The target here is a response regulatory domain-containing protein, a member of the family that bacteria commonly use to relay signals through phosphorylation.

Target sequence: MYKQIYLVDDENLVNTINTIHFRQLGLEDKVRSFTNPELALDDLRFREDTSQRTLILLDVNMPEMTGFEFLEFMELEEFGTNNEVLLVTSSDSQEDMETARQFAQYVKGFITKPLRIDHLEAYLQQASIPSRLVG

The binder is a small helical protein that starts from the following chain.

Starting binder sequence: SPLKKLYALLMDAAPDEETKALIFRMAWEMIKNPRFMALVSDLLDENGNVLGEAKDPAAEPYRKVVQELVEAVKGGELNEEALEELIRKLRAAQ

Predicted complex (target, then binder):
Amino acid sequence: MYKQIYLVDDENLVNTINTIHFRQLGLEDKVRSFTNPELALDDLRFREDTSQRTLILLDVNMPEMTGFEFLEFMELEEFGTNNEVLLVTSSDSQEDMETARQFAQYVKGFITKPLRIDHLEAYLQQASIPSRLVG
Amino acid sequence: SPLKKLYALLMDAAPDEETKALIFRMAWEMIKNPRFMALVSDLLDENGNVLGEAKDPAAEPYRKVVQELVEAVKGGELNEEALEELIRKLRAAQ
């Protein structure tokens, strides 16, 4: 179960819609939203408990700091792998998918906008299941 | 990675929060520079220390910029003006 949820998207409307999705799933009290990715990094860095399992919904195409640059900073600052990223993007180019794989220690999913509540619910159900065993 | 170790060394050496913010901004400029990122392992050793000479001559201008950054942080001399000059040098090396 995620203890913290960070919404990181430069478009406030997207963060608002996603907050409503989490509210409908009973998780709004865990949500913090940011239109400025630098402030999101700062909050993740200095929060009271950095070991809690954390979901980060991260937009790729942000004007100042891209989602991939955000991930570079997570790597540079050695954020724990309890910080799990769901990349949400306007396109799913093969290049972006390949780049996301470089951050597999954090990136656990890749979803094309618009994020629908059924996509989010499916991800959360999958994320609550231990690593799948074949057979 | 060597860049990760360099970043940690700079943050540990920073005397105050203002210097840490400047280090963050410089690191961001480095990450945004694809040529720098392609050459970073040619200018740092495995512990994140700046080499005395770059392994690839193409990395030497970048090595000098990073060496200046390290010296400025350790000397307590990294300020806004120094950062702007380092960014200009980083961009000019591209």
């Amino acid at each position: 179960m995620y203890k913290q949820i960070y919404l990181v998207d430069d478009e406030n409307l997207v963060n608002t819609i996603n907050t409503i999705h989490f509210r409908q799933l009973g998780l709004e009290d865990k949500v913090r939203s940011f239109t400025n990715p630098e402030l999101a990094l700062d909050d993740l860095r200095f929060r009271e408990d950095t070991s809690q399992r954390t979901l980060i919904l991260l937009d790729v195409n942000m004007p100042e700091m891209t989602g991939f640059e955000f991930l570079e900073f997570m790597e540079l600052e050695e954020f724990g792998t309890n910080n799990e990223v769901l990349l949400v993007t306007s396109s799913d180019s093969q290049e972006d998918m390949e780049t996301a794989r470089q951050f597999a220690q954090y990136v656990k999913g890749f979803i094309t906008k618009p994020l629908r509540i059924d996509h989010l619910e499916a991800y959360l159900q999958q994320a609550s299941i231990p690593s799948r065993l074949v057979g | 990675s060597p860049l990760k170790k360099l970043y940690a060394l700079l943050m540990d050496a920073a005397p105050d929060e203002e210097t840490k913010a400047l280090i963050f901004r410089m690191a961001w400029e480095m990450i945004k520079n694809p040529r720098f990122m392609a050459l970073v392992s040619d200018l740092l050793d495995e512990n994140g220390n700046v080499l005395g000479e770059a392994k690839d001559p193409a990395a030497e201008p970048y090595r000098k910029v990073v060496q200046e950054l390290v010296e400025a942080v350790k000397g307590g001399e990294l300020n806004e003006e120094a950062l702007e000059e380092l960014i200009r040098k980083l961009r000019a090396a591209q």

The starting design lays its first two helices against the target. On helix 1, the binder's L3 and K4 rest on the target's L76, with K4 also reaching E78, while Y7 covers F73, L76 and E77 and hydrogen-bonds to E77. On helix 2, F24 sits over the target's E38, L41, M65 and F73. W28 spans E38, E64, M65 and F73 and hydrogen-bonds to E69; I31 lies against E69, E72, F73 and L76; A27 touches F73 and K32 touches E69. The target thus offers a greasy strip, centered on F73 and L76, with a dense fringe of acidic side chains. The structures and binding effects described here are plausible, but they are computed, not measured.

The first step pairs two mutations on helix 2, I to R at position 31 and K to Y at position 32. The old I31 lies on the target's E69, E72, F73 and L76, and K32 on E69. With both introduced, the predicted affinity of the binder for the target falls sharply, and the template stays as it is. Neither new side chain settles into a reliable modelled position. Replacing greasy I31 with a charged residue may cost contact with F73 and L76, but the pair cannot be separated.

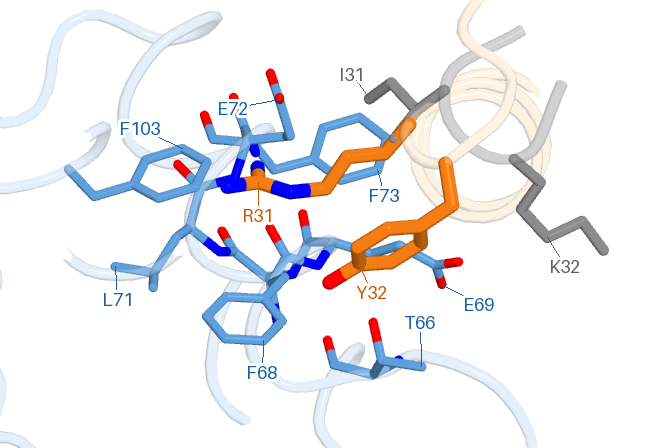
Close-up of I to R at position 31 and K to Y at position 32, laid onto the earlier design's pose, with the old side chains gray, the new ones orange and the target's residues, including E69, E72 and F73, blue. Throughout, dashed lines are the polar contacts of just the one model drawn; a bond that most other predictions lack is treated as absent in the text.

The next step is W to H at position 28, in the middle of helix 2, where W28 covers the target's E38, E64, M65 and F73 and hydrogen-bonds to E69. Judged against the template, this mutation is predicted to confer improved binding, so H28 is carried forward. H28 keeps M65, F73 and the hydrogen bond to E69, and gives up E38 and E64; elsewhere, Y7 loses F73. A smaller ring that is still both aromatic and polar perhaps suits this mixed spot better.

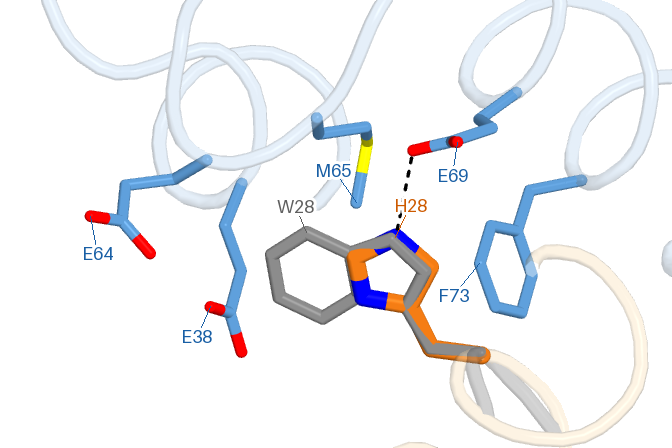
Close-up of W to H at position 28, with the target's E38, E64, M65, E69 and F73.

Two mutations now come together, Y to I at position 7 on helix 1 and F to L at position 24 on helix 2. In the template, Y7 touches the target's L76 and E77 and hydrogen-bonds to E77, while F24 covers E38, L41, M65 and F73. Assuming the binder acquires both, the complex is predicted to be far less stable, and Y7 and F24 remain. The model places neither replacement with confidence. Both swaps remove an aromatic ring, and I cannot supply the hydroxyl of Y7, though the share of each is unknown.

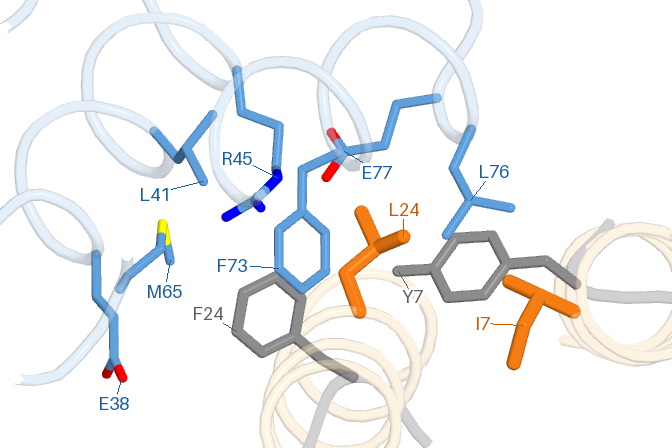
Close-up of Y to I at position 7 and F to L at position 24, with the target's E38, L41, M65, F73, L76 and E77.

Helix 2 then takes H to A at position 28 and I to Y at position 31. H28 touches the target's M65, E69 and F73 and hydrogen-bonds to E69; I31 touches E69, E72 and F73. Under this pair, the predicted affinity of the binder moves steeply downward, and the template keeps H28 and I31. No dependable placement emerges for either new side chain. A28 is too small and nonpolar to replace the hydrogen bond, which may be part of the loss.

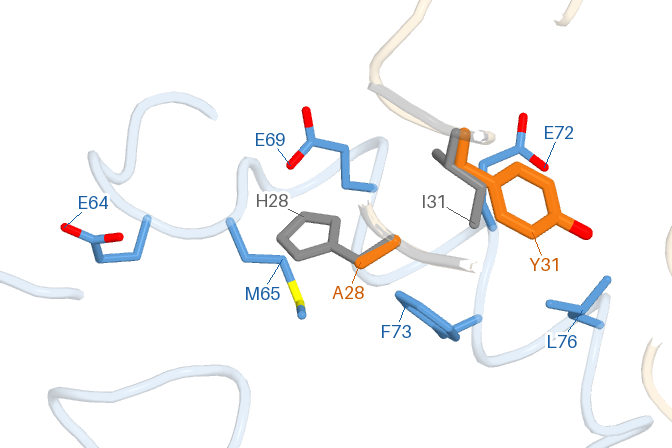
Close-up of H to A at position 28 and I to Y at position 31, laid onto the earlier design's pose, with the target's M65, E69, E72 and F73.

The following step is F to R at position 24, which exchanges a greasy ring over the target's E38, L41, M65 and F73 for a long, positively charged chain. With this mutation, the overall complex seems more loosely bound in the predictions, a plain loss rather than a large one, and F24 stays. R24 now lies along the target's R45, and K4 trades E78 for E75. Two positive charges side by side are a likely cost.

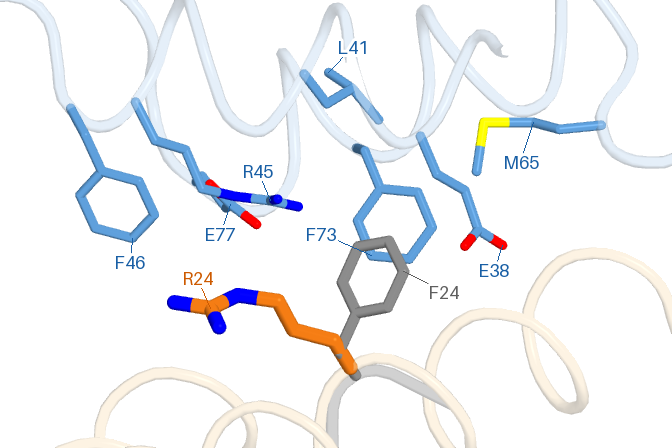
Close-up of F to R at position 24, with the target's E38, L41, R45, M65 and F73.

At position 28 the mutation is now H to Q, made alone. H28 contributes its contacts with the target's M65, E69 and F73, and its hydrogen bond to E69. In brief, the change is predicted to hurt binding badly, and H28 stays. Q28 keeps F73 but hydrogen-bonds to the backbone of the target's E64 instead of to E69, and K32 also gains a hydrogen bond to that backbone. Polarity without an aromatic ring is apparently not enough here.

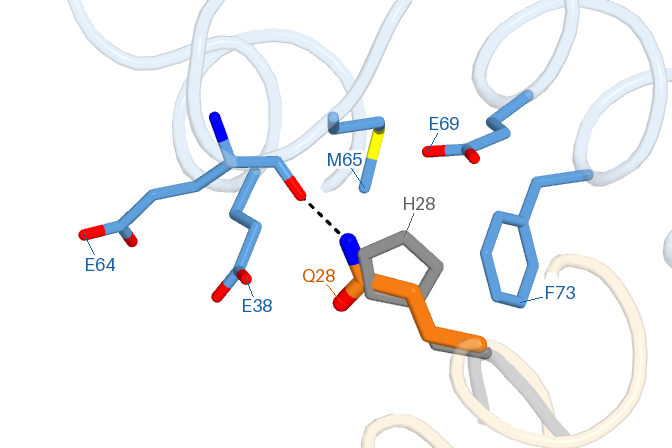
Close-up of H to Q at position 28, with the target's E38, E64, M65, E69 and F73.

Position 24 is revisited with F to S, again alone, which removes the ring resting on the target's E38, L41, M65 and F73. With S24 introduced, the predicted affinity for the target falls steeply, and the template keeps F24. S24 has no trustworthy modelled position. Being small and polar, it probably offers little in place of the broad surface of F24.

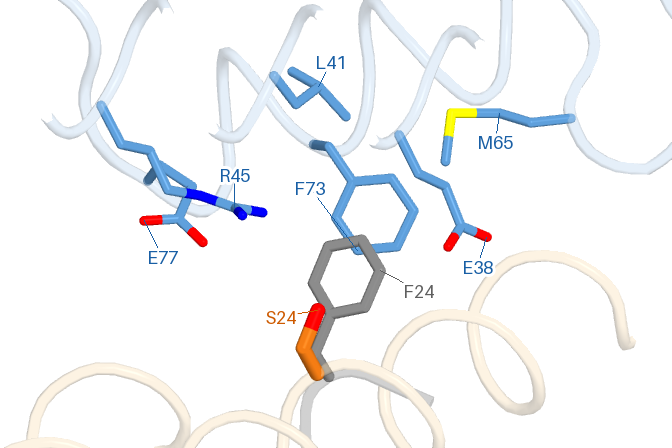
Close-up of F to S at position 24, with the target's E38, L41, R45, M65 and F73.

A double mutation follows, F to R at position 24 and H to R at position 28. F24 covers the target's E38, L41, M65 and F73, and H28 holds M65, F73 and E69. Judged against the template, the pair is predicted to confer much diminished binding, and neither change is kept. R28 touches F73 and forms a salt bridge with the target's E38, but the link to E69 is gone, and R24 sits near the like-charged R45. The new salt bridge seems not to repay these losses.

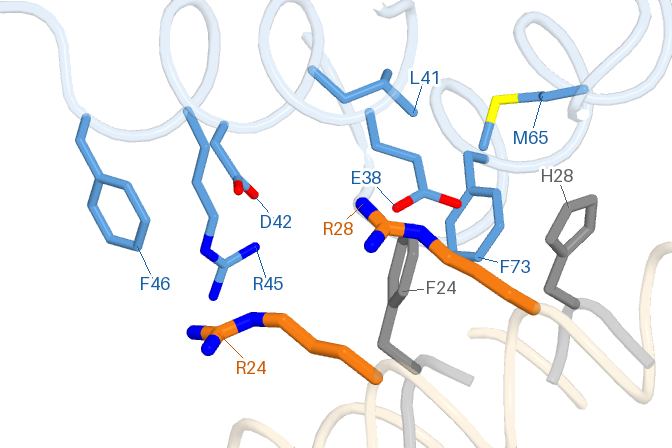
Close-up of F to R at position 24 and H to R at position 28, with the target's E38, R45, M65 and F73.

The next step joins L to R at position 3, near the start of helix 1, with L to H at position 90 on helix 5. L3 rests on the target's L76, while L90 has no lasting contact with the target. Assuming the binder acquires both, the complex is predicted to be more stable, and R3 and H90 enter the template. R3 forms salt bridges with the target's E72 and E75, K4 gains E75, and Y7 loses its hydrogen bond to E77. H90 still touches nothing on the target, so the opposite charges at R3 are the likelier source, though the pair is not separated here.

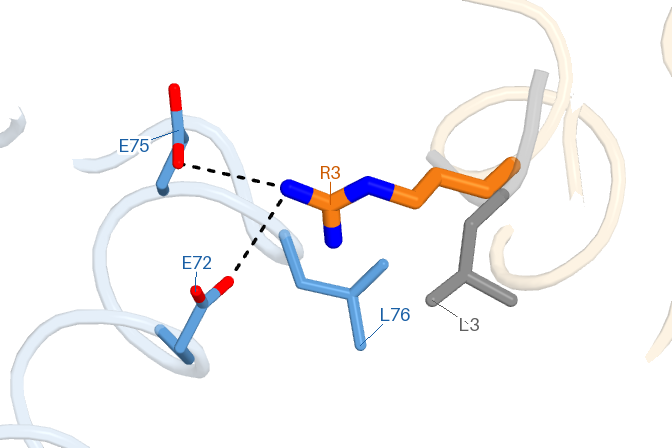
Close-up of L to R at position 3, with the target's E72, E75 and L76.

Positions 24 and 28 change together again, as F to Y and H to Q. The template's F24 covers the target's E38, L41, M65 and F73, and H28 holds M65, F73 and E69. Under this pair, the predicted affinity moves far downward, and both old residues stay. Neither new side chain is placed reliably, so the contacts explain little. The loss does fit the earlier one with Q28 alone, and leaves Y24 unjudged.

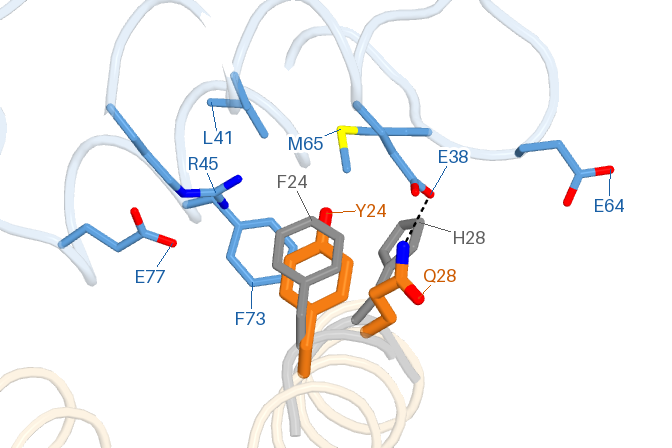
Close-up of F to Y at position 24 and H to Q at position 28, with the target's E38, L41, M65 and F73.

Helix 1 now receives R to K at position 3 and Y to L at position 7. R3 bridges the target's E72 and E75, and Y7 lies on L76 and E77. With both mutations, the overall complex seems much more loosely bound in the predictions, and R3 and Y7 are retained. K3 and L7 each touch only L76. F24 shifts too, gaining the target's R45 and E77 but losing E38, L41 and M65. The missing salt bridges may matter, since K3 keeps the charge but not the pairing.

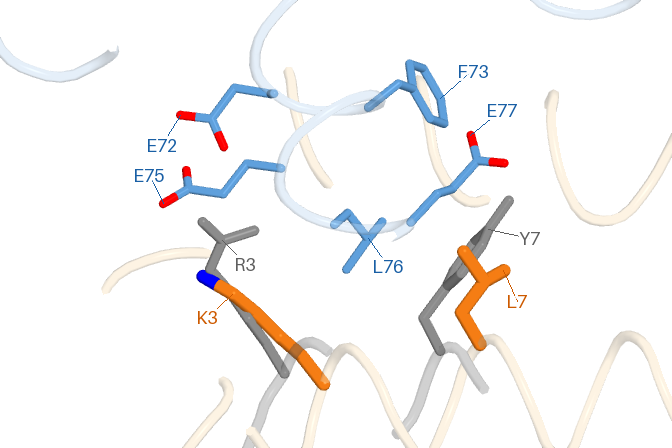
Close-up of R to K at position 3 and Y to L at position 7, with the target's E72, E75, L76 and E77.

F to R at position 24 returns, this time beside L to Q at position 9 on helix 1. F24 covers the target's E38, L41, M65 and F73; L9 makes no lasting contact with the target. In short, the pair is predicted to help binding, and Q9 and R24 join the template. R24 again lies along the target's like-charged R45, Q9 touches nothing on the target, and Y7 regains its hydrogen bond to E77. The contacts do not explain why R24 fares better than before. Q9 or the altered template, which now has R3 and H90, may be responsible.

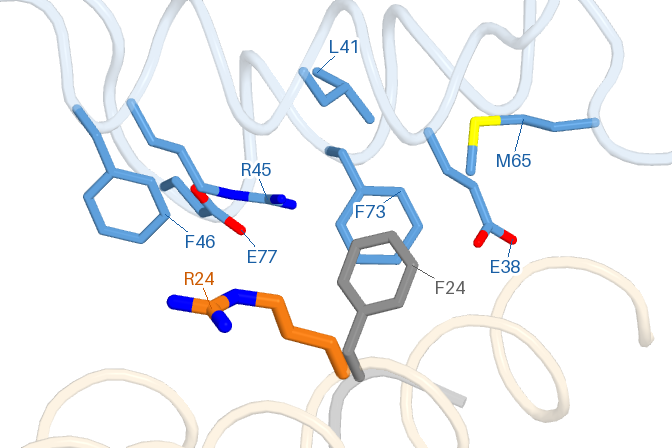
Close-up of F to R at position 24, with the target's E38, L41, R45, M65 and F73.

The next pair is I to Y at position 31 on helix 2 and M to L at position 37 on helix 3. I31 lies on the target's E69, E72 and F73, whereas M37 only grazes E72. With the two introduced, the predicted affinity drops sharply, and the template is unchanged. Neither replacement finds a firm modelled position. Y31 may be too bulky for the space I31 fills, but L37 could also contribute.

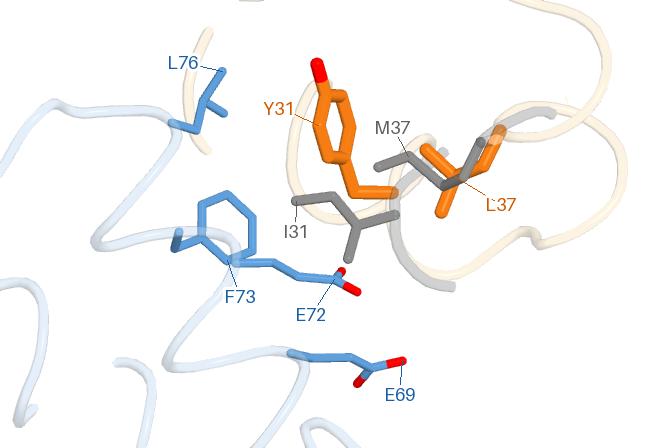
Close-up of I to Y at position 31 and M to L at position 37, with the target's E69, E72, F73 and L76.

Helix 1 is altered at two places, R to L at position 3 and Q to A at position 9. R3 now bridges the target's E72, and Q9 has no lasting contact. Judged against the template, the pair is predicted to confer far weaker binding, and R3 and Q9 stay. L3 returns to the target's L76, A9 touches nothing, and I31 loses E69. Losing a charge that pairs with E72 is a plausible cause, with any part played by A9 still open.

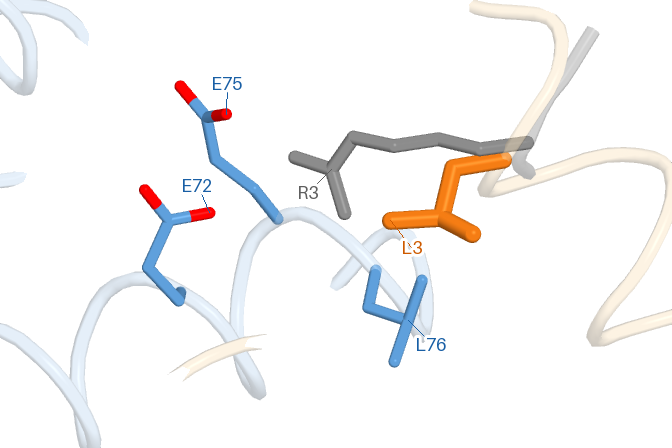
Close-up of R to L at position 3, with the target's E72, E75 and L76.

Helix 2 then takes A to M at position 27 and K to E at position 32. A27 touches the target's F73, and K32 makes slight contact with E69. Assuming the binder acquires both, the complex is predicted to be far less stable, so A27 and K32 remain. M27 actually adds L76 to its contact with F73, while E32 sits close to the target's E69. Repulsion between those two negative charges may outweigh the extra greasy contact.

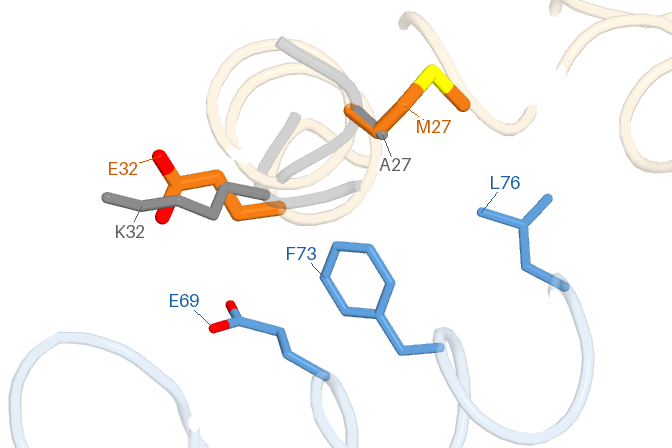
Close-up of A to M at position 27 and K to E at position 32, with the target's E69, F73 and L76.

The following step combines E to I at position 17 and H to F at position 28, both on helix 2. E17 has only a marginal contact with the target's F46; H28 holds M65, F73 and E69. Under this pair, the predicted affinity moves steeply downward, and the template stands. I17 makes no lasting contact, F28 keeps M65 and F73 but not the hydrogen bond to E69, and I31 also loses E69. F28 is aromatic but not polar, which may be what fails here.

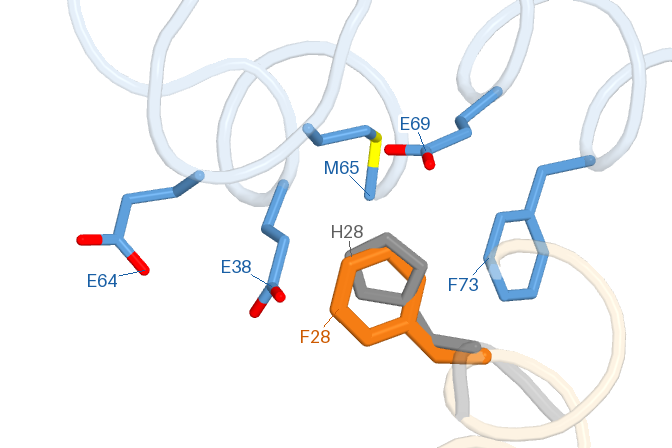
Close-up of H to F at position 28, with the target's E38, E64, M65, E69 and F73.

R to L at position 3 is now made alone, replacing the side chain that bridges the target's E72. With it, the overall complex seems much more loosely bound in the predictions, and R3 stays. L3 lies on the target's L76, as it does in the starting design. With no second mutation involved, the loss belongs to this position, and the missing salt bridge is the likely reason.

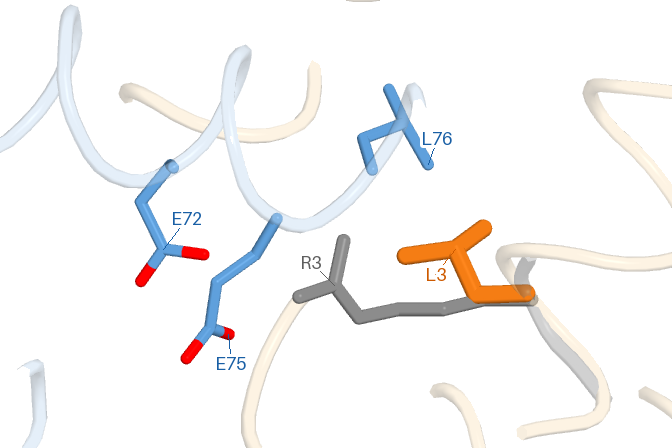
Close-up of R to L at position 3, with the target's E72, E75 and L76.

The best design overall is therefore the template formed when Q9 and R24 joined R3, H28 and H90. Its binding is predicted to be far better than that of the starting design.

Final binder sequence: SPRKKLYAQLMDAAPDEETKALIRRMAHEMIKNPRFMALVSDLLDENGNVLGEAKDPAAEPYRKVVQELVEAVKGGELNEEALEELIRKHRAAQ

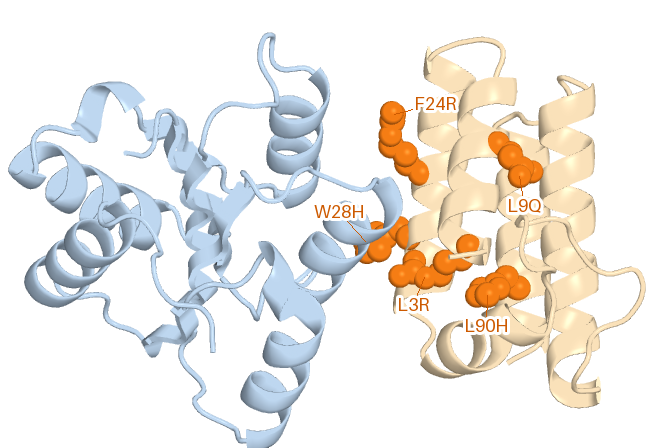
The whole final complex, with the target pale blue, the binder pale orange and the side chains that differ from the start, at positions 3, 9, 24, 28 and 90, as orange spheres.

What this target wants, as far as the predictions show, is a binder that meets its greasy strip and its acidic fringe together. Position 3 favors R, which pairs with the target's E72; L is much poorer there when tested alone, and K also loses, though only alongside a change at Y7. Position 28 favors H, which is aromatic enough for M65 and F73 and polar enough for E69. W and Q are each poorer in direct comparison, and A, R and F lose in pairs. Position 31 appears to need a compact greasy residue such as I against F73, and position 7 a Y that reaches both L76 and E77, but their replacements were only ever tried in company. A27 and K32 also seem best left alone, with the same doubt.

Position 24 is the least settled. S is clearly unfavorable, while R loses in one template and gains in a later one alongside Q9, despite lying near the target's R45, so its value seems to depend on its surroundings. The predictions advise against placing negative charge near the target's E69, and against giving up a polar link to its acidic residues merely for more greasy contact.